# Shaping a minibinder against a bacterial HEPN domain

The target was a HEPN domain-containing protein from Gammaproteobacteria, possibly a single domain of a longer chain. Its binding site combined a loop spanning Thr128 to Pro133, another around Tyr100 and Asp102, and a helical stretch from Lys107 to Leu114.

Target sequence: MSEYNLEFAEAMAESSALILRSDSLPDEAQRAALYTALVACEVALKYVLSEAGVSVPKTHDLSRLVNLVSNCSIEREISRGVIKRVPASCVRGIKAADEYSDATLGKLLEAEELGASKFPNEIRYGHTLTHFPASVMQRASVRLISWVKTYAPSVQA

Starting binder: GERFFRELERLVRAVLRDRPNLTQEERDRVHFNANMVVYDTVKYGPVSREARESLAKLIAYLAQLAGRSAAAARLLAYLRARAREVEREARQ

Folding the sequences together gives this model.
Amino acid sequence: MSEYNLEFAEAMAESSALILRSDSLPDEAQRAALYTALVACEVALKYVLSEAGVSVPKTHDLSRLVNLVSNCSIEREISRGVIKRVPASCVRGIKAADEYSDATLGKLLEAEELGASKFPNEIRYGHTLTHFPASVMQRASVRLISWVKTYAPSVQA
Amino acid sequence: GERFFRELERLVRAVLRDRPNLTQEERDRVHFNANMVVYDTVKYGPVSREARESLAKLIAYLAQLAGRSAAAARLLAYLRARAREVEREARQ
Repeated sequence: MSEYNLEFAEAMAESSALILRSDSLPDEAQRAALYTALVACEVALKYVLSEAGVSVPKTHDLSRLVNLVSNCSIEREISRGVIKRVPASCVRGIKAADEYSDATLGKLLEAEELGASKFPNEIRYGHTLTHFPASVMQRASVRLISWVKTYAPSVQA
Repeated sequence: GERFFRELERLVRAVLRDRPNLTQEERDRVHFNANMVVYDTVKYGPVSREARESLAKLIAYLAQLAGRSAAAARLLAYLRARAREVEREARQ
């Protein structure tokens, strides 16, 4: 059984949504919801790497994890009835929501590398503007998990 | 650069705390657009096309809110001054 559990990632993404509906301590709720959404992303990305047979690094650097996943391959239907093995680089293009179409997973996670904060330690102590709204990250985590459910069965190093 | 980010953070936080006058969706949109300004400024430079575009987008959205939120109006005024400075520098 993989150390990384997609059901746990789902639970964390759902917990993030529940925290966001809280009216208590709005700034702290934002930080907690962001933390749980980013944990969901971490677990989901590590799950994919484990399924691909890739050595899963002991890291919280989500930008590194998404880059490793991007270098894997997946089976994708490119036209009706035609399946091809392609790079998993489309994981970077996952959109947080339709109304946030410019908020791709790759861009969301890259912001931490550009001097924002390193997840998760910096989130506990970090600045508001070094991270996107927790609602955006929560939605991104749900979309990532959906992507993982679709493509993890075929993922290869 | 760092003074801009510090002032932006302070003014944005005031908008995000304006719960009586702004919906959560409006506060999240301000937050998202402000984060895009920071991201584009850091990645592409303060006078880059990308940074200027994200700044303009945030300004346009704040203009819709400024009549209802003093916090949004203060942030808007600050960013309009910033936009004039950035546009002047981009022409050089």

The 92-residue binder met this site mainly through its first two helices. Every structure and outcome here was computationally predicted, and none was tested experimentally. Each mutant of the binder was compared with the baseline, the best design up to that point.

## Helix 1 and the adjoining loop

Arg19Leu left computed binding about the same. Arg19, in the loop after helix 1, had formed a salt bridge with target Asp23, whereas leucine found no lasting partner. That ion pair appeared dispensable, and the baseline stood.

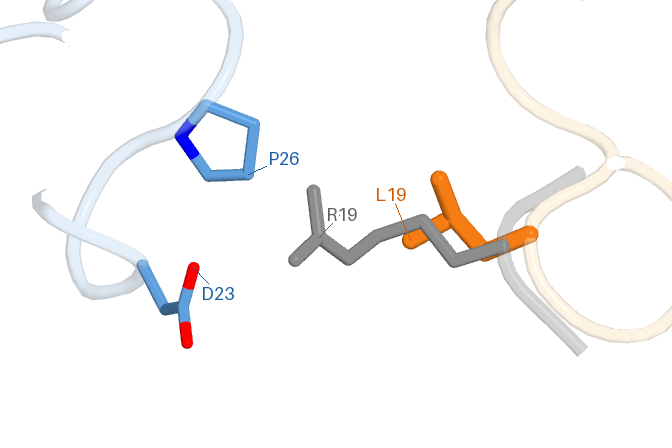
Arg19Leu near target Asp23 and Pro26, with the old side chain gray, the new one orange and target residues blue. Here and below, any dashes link polar atoms that lie close in one sampled model; the description keeps to bonds found in a majority of the models.

With Leu8Met, computed binding was also essentially unchanged. Leu8 in helix 1 had rested against target Leu129, which the more flexible methionine only grazed. The mutation was not kept.

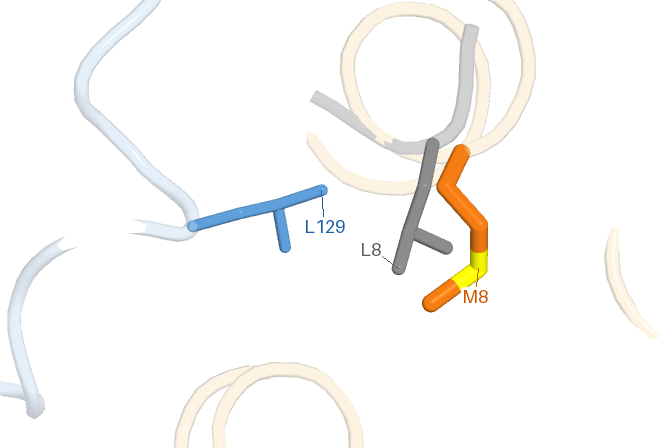
Leu8Met beside target Leu129.

## The middle of helix 2 and its neighbors

Phe5Arg with Phe32Tyr raised computed binding and became the baseline. In helix 1, Phe5 had scarcely reached target Leu129, while arginine hydrogen-bonded to the target backbone at Gly115. In helix 2, Tyr32 retained the phenylalanine's packing against target Tyr100, Ala103, Phe132 and Pro133, and added hydrogen bonds to Asp102 and the Ala103 backbone. Either mutation could have contributed.

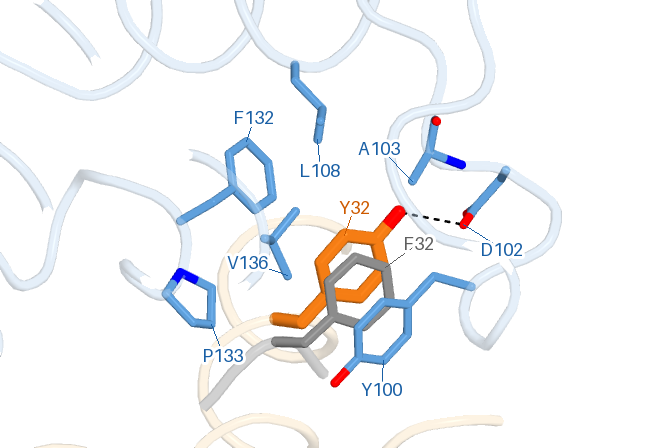
Phe32Tyr among target Tyr100, Asp102, Ala103, Phe132 and Pro133.

The calculation favored Asn35Ser, which was carried forward. Asparagine had hydrogen-bonded to the target backbone at Leu129 and His131; serine kept the His131 bond and the packing on Phe132. Binder Leu8 and Glu9 regained contacts with that loop, although Arg5 lost its bond to target Gly115. The shorter side chain may have let the helices settle differently.

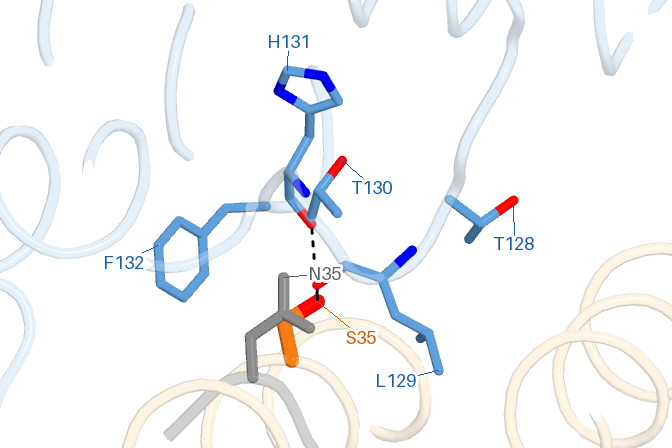
Asn35Ser against the target loop from Thr128 to Phe132.

Computed binding fell sharply for Arg5Lys with Asp28Tyr, and the pair was dropped. Arg5, by then only brushing the target, became a lysine with no stable contact. Asp28 in helix 2 had packed on target Pro133 and hydrogen-bonded to Ser135, but tyrosine engaged target Gln30 instead. Losing the aspartate's contacts seemed the likelier cause, though it was not isolated.

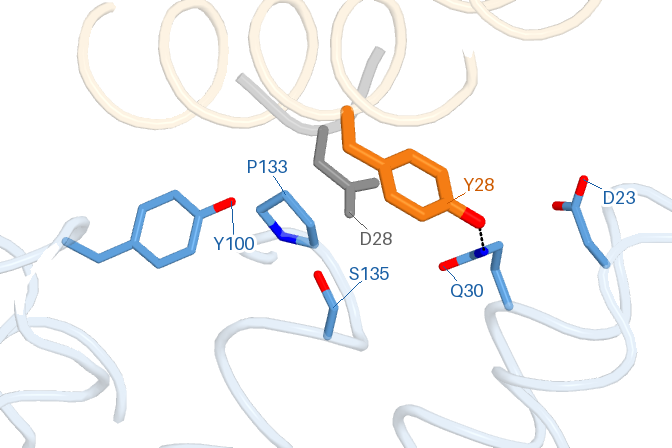
Asp28Tyr with target Gln30, Pro133 and Ser135.

Leu16Gln with Ser35Leu made little difference to computed binding and was not retained. Either residue at position 16 in helix 1 only skimmed target Thr128. Leu35 traded serine's hydrogen bond for packing on target Leu129, His131 and Phe132, while binder Glu9 lost its bonds to that loop's backbone. Gains and losses may have canceled.

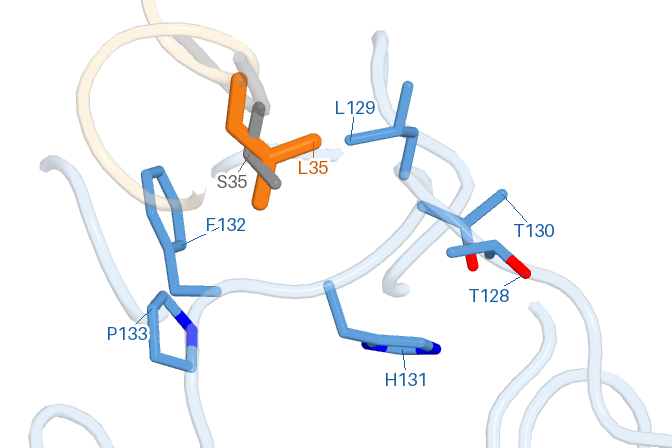
Ser35Leu beside target Leu129, His131 and Phe132.

## Along the two helices

For Arg13Gln with Tyr39Leu, computed binding went up, making this mutant the baseline. Gln13 in helix 1 kept the hydrogen bond to target Thr128 but gave up the one to the Gly126 backbone. Leu39 in helix 2 lost tyrosine's contacts with target Glu110, kept Lys107, Ala111 and Leu114, and added Glu113. Binder Arg5 also engaged target Leu114. Leucine plausibly suited this largely aliphatic surface, but the two mutations could not be credited separately.

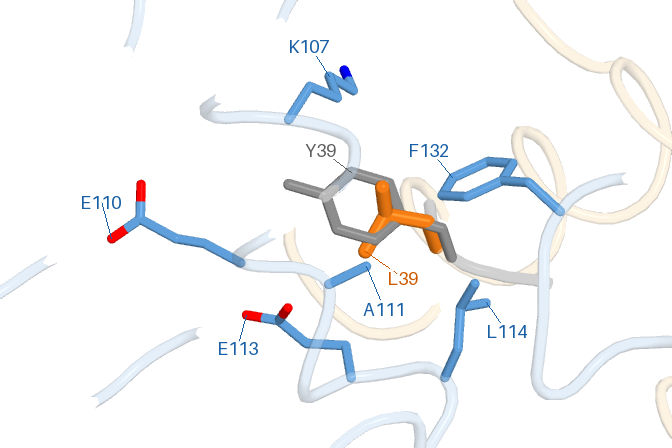
Tyr39Leu against target Lys107, Glu110, Ala111, Glu113 and Leu114.

Ser35Leu, now on its own, was strongly disfavored by the calculation. Serine's hydrogen bond to target His131 was removed, and the mutant could not be placed on the target reliably. Since leucine had been tolerated alongside Leu16Gln in the earlier baseline, room at position 35 probably depended on the surrounding residues.

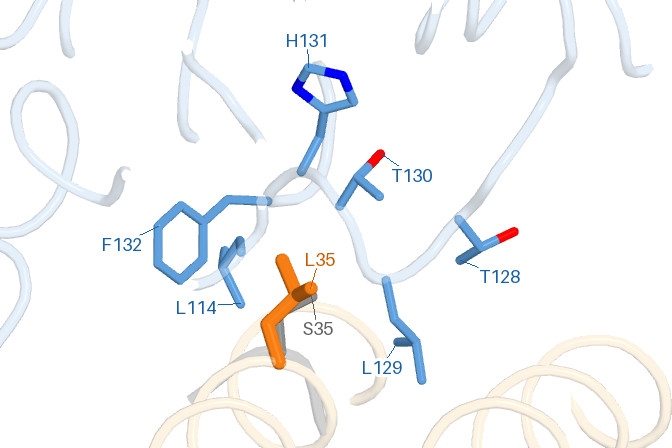
Ser35Leu near target Leu129, His131 and Phe132, with the mutant superimposed on the baseline pose.

Asp28Asn sent computed binding steeply down and was discarded. Asparagine preserved both the packing on target Pro133 and the hydrogen bond to Ser135, though binder Arg5 let go of target Leu114. The local contacts did not explain so large a drop; the negative charge itself may have mattered.

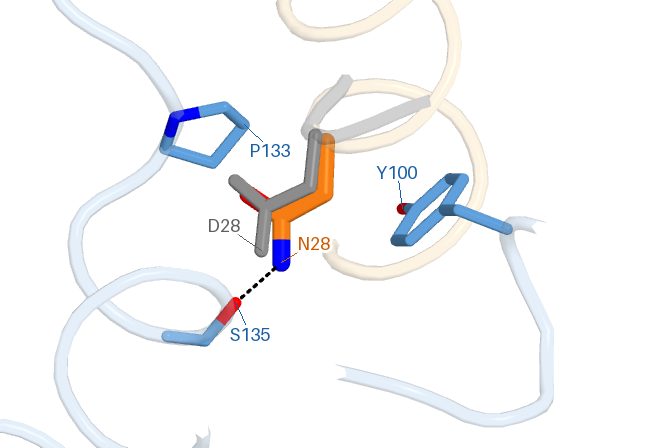
Asp28Asn beside target Pro133 and Ser135.

The calculation heavily disfavored His31Ala with Lys43Pro, both in helix 2. His31 had hydrogen-bonded to the target backbone at Thr128 and His131 and packed on Thr128 and Pro133, while Lys43 had leaned on target Glu113. No dependable binding arrangement emerged for the mutant. Alanine could not supply those bonds and proline tends to disrupt helices, so either might have been responsible.

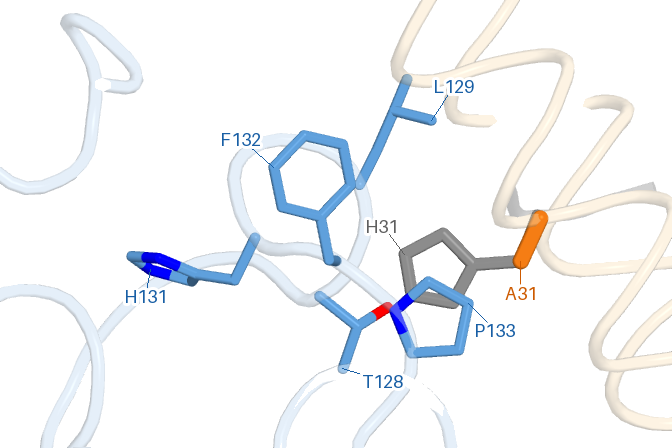
His31Ala near target Thr128, His131 and Pro133.

## The aromatic patch and the Thr128 loop

The reversion Tyr32Phe lowered computed binding, so tyrosine stayed. Phenylalanine packed against the same target residues but could not hydrogen-bond to Asp102. Because only the hydroxyl differed, this mutant supported a real role for it in the modelled interface.

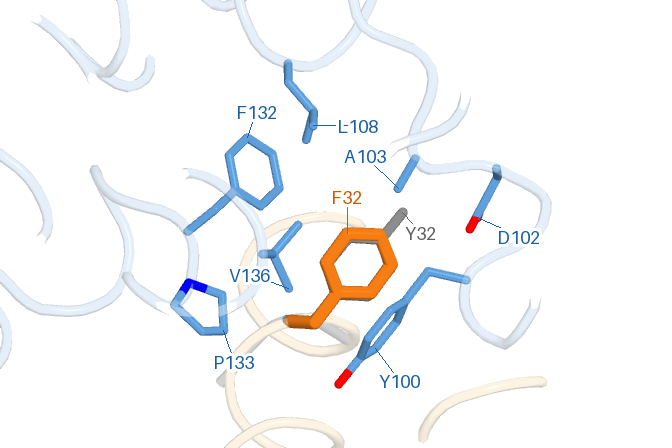
Tyr32Phe among target Tyr100, Asp102, Phe132, Pro133 and Val136.

Arg29Glu with His31Phe brought a large fall in computed binding. Glu29 in helix 2 still touched target Tyr100 but lost arginine's hydrogen bond to the Glu99 backbone, and put a negative charge near that acidic residue. Phe31 packed along the target loop without histidine's backbone bonds. Both losses were plausible causes, and neither mutation was kept.

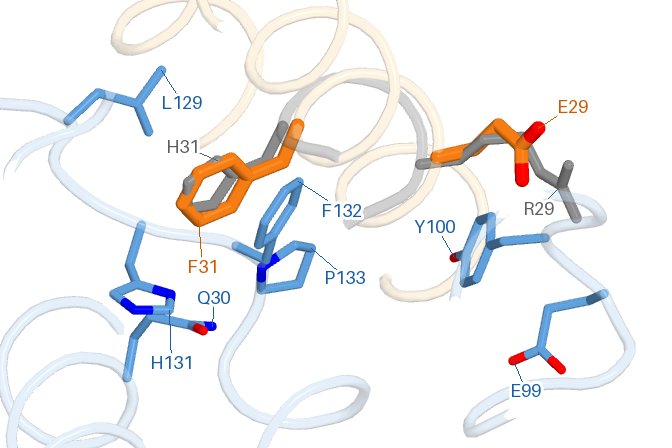
Arg29Glu and His31Phe with target Glu99, Tyr100, Leu129, His131, Phe132 and Pro133.

Computed binding went down with Glu9Arg, leaving the baseline in place. Glu9 in helix 1 had hydrogen-bonded to the target Thr128 side chain and the backbone of Thr128 and Leu129; arginine merely lay against Leu129. This loop apparently suited a carboxylate, which can accept hydrogen bonds from backbone amides.

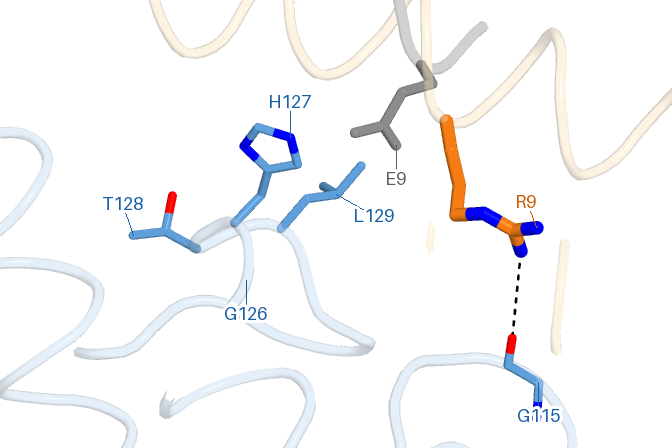
Glu9Arg beside target Thr128 and Leu129.

Leu8Phe with His31Gln was disfavored by the calculation and set aside. Phe8 lost leucine's contact with target Leu129. Gln31 hydrogen-bonded to the target backbone at His131 and Phe132 but no longer at Thr128, and the binder shifted. Glutamine seemed an imperfect stand-in for histidine, although Phe8 could also have caused the movement.

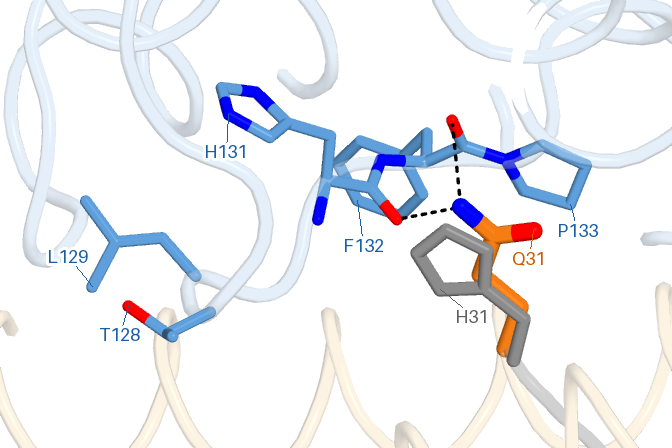
His31Gln near target Thr128, His131, Phe132 and Pro133.

## The flanks of the interface

Met36Tyr, in helix 2, reduced computed binding and was not adopted. Methionine had lain against target Lys107 and Phe132. Tyrosine kept Phe132 but reached toward Asp102, hydrogen-bonding to its backbone. Binder Leu39 and Asp40 also lost their contacts with target Lys107, suggesting that the rigid ring unsettled this patch.

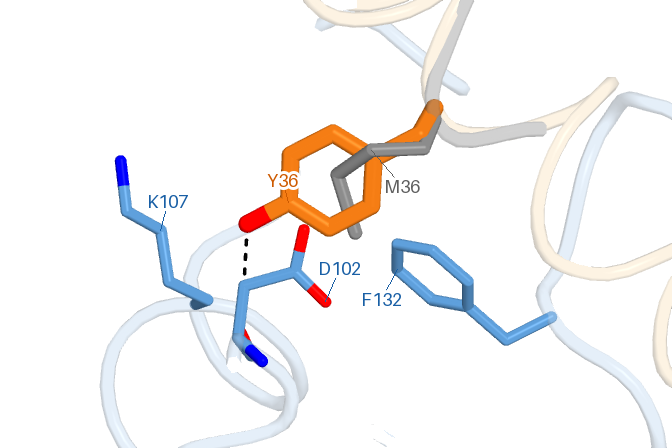
Met36Tyr among target Asp102, Lys107 and Phe132.

With Arg5Leu and Val38Tyr together, computed binding declined, and the baseline held. Leu5 lost arginine's hydrogen bonds to the target backbone at Leu114 and Leu129. Val38 in helix 2 had touched both leucines, whereas tyrosine contacted Leu129 and Thr130. Both positions thus released target Leu114, a possible reason for the decline.

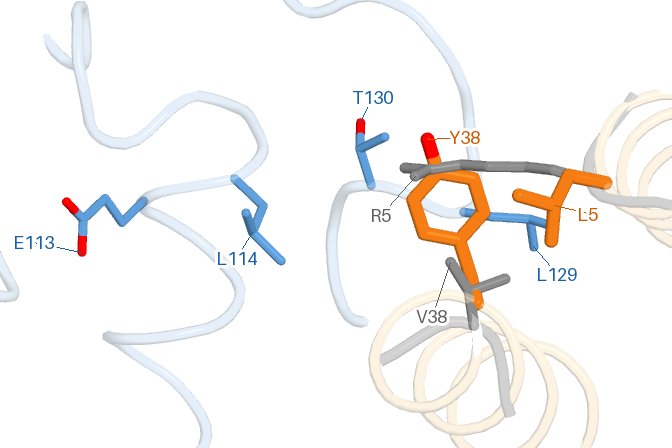
Arg5Leu and Val38Tyr with target Leu114, Leu129 and Thr130.

Glu9Trp with Ala34Glu was strongly disfavored by the calculation. The binder adopted a different pose, with Trp9 just brushing target Ser15 and Glu9's bonds to the Thr128 loop gone. Ala34 in helix 2 had lightly touched target Leu129; glutamate made no persistent contact. Losing Glu9 or placing a charge near that leucine could have displaced the binder.

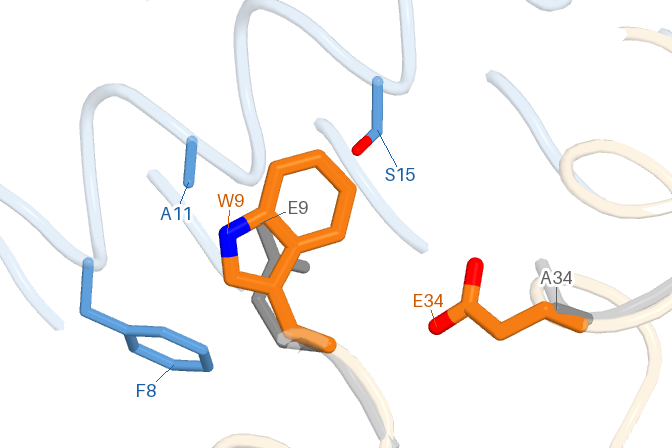
Glu9Trp and Ala34Glu with target Phe8, Ala11 and Ser15, the old binder superimposed on the new pose.

## What the target asks of a binder

The best design carried Phe5Arg, Arg13Gln, Phe32Tyr, Asn35Ser and Tyr39Leu. Its computed binding was far above that of the start, and its interface was predicted with confidence.

Final binder: GERFRRELERLVQAVLRDRPNLTQEERDRVHYNASMVVLDTVKYGPVSREARESLAKLIAYLAQLAGRSAAAARLLAYLRARAREVEREARQ

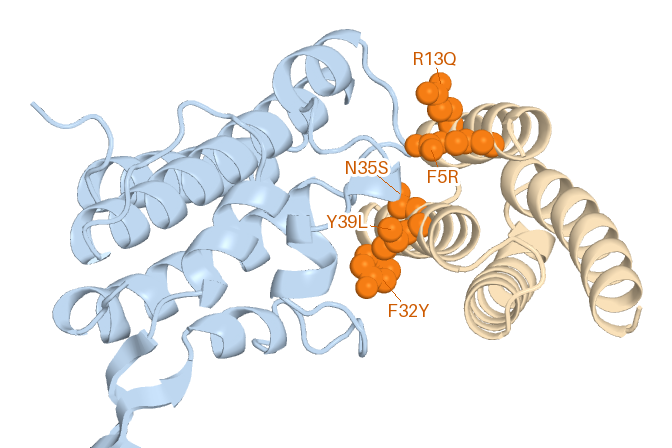
The final complex, with the target pale blue, the binder pale orange and side chains differing from the start as orange spheres.

The predictions favored polar side chains that met the backbone of the target's Thr128 loop: glutamate at binder position 9, histidine at 31 and a small serine at 35. They also favored aspartate at 28 beside target Ser135, and tyrosine at 32, with its ring on the aromatic patch and its hydroxyl reaching Asp102.

Around that core, the preferred design placed aliphatic Met36, Val38 and Leu39 against the target surface formed by Lys107, Leu114, Leu129 and Phe132, with binder Arg5 and Arg29 bonding to target backbone. Support for Arg5, Gln13, Arg29, His31, Val38 and Leu39 came only from paired mutations, while Arg19 appeared replaceable.

The calculations argued against neutralizing Asp28, reversing the charge at position 9, removing the Tyr32 hydroxyl, or adding bulk at 35 or 36 in this design.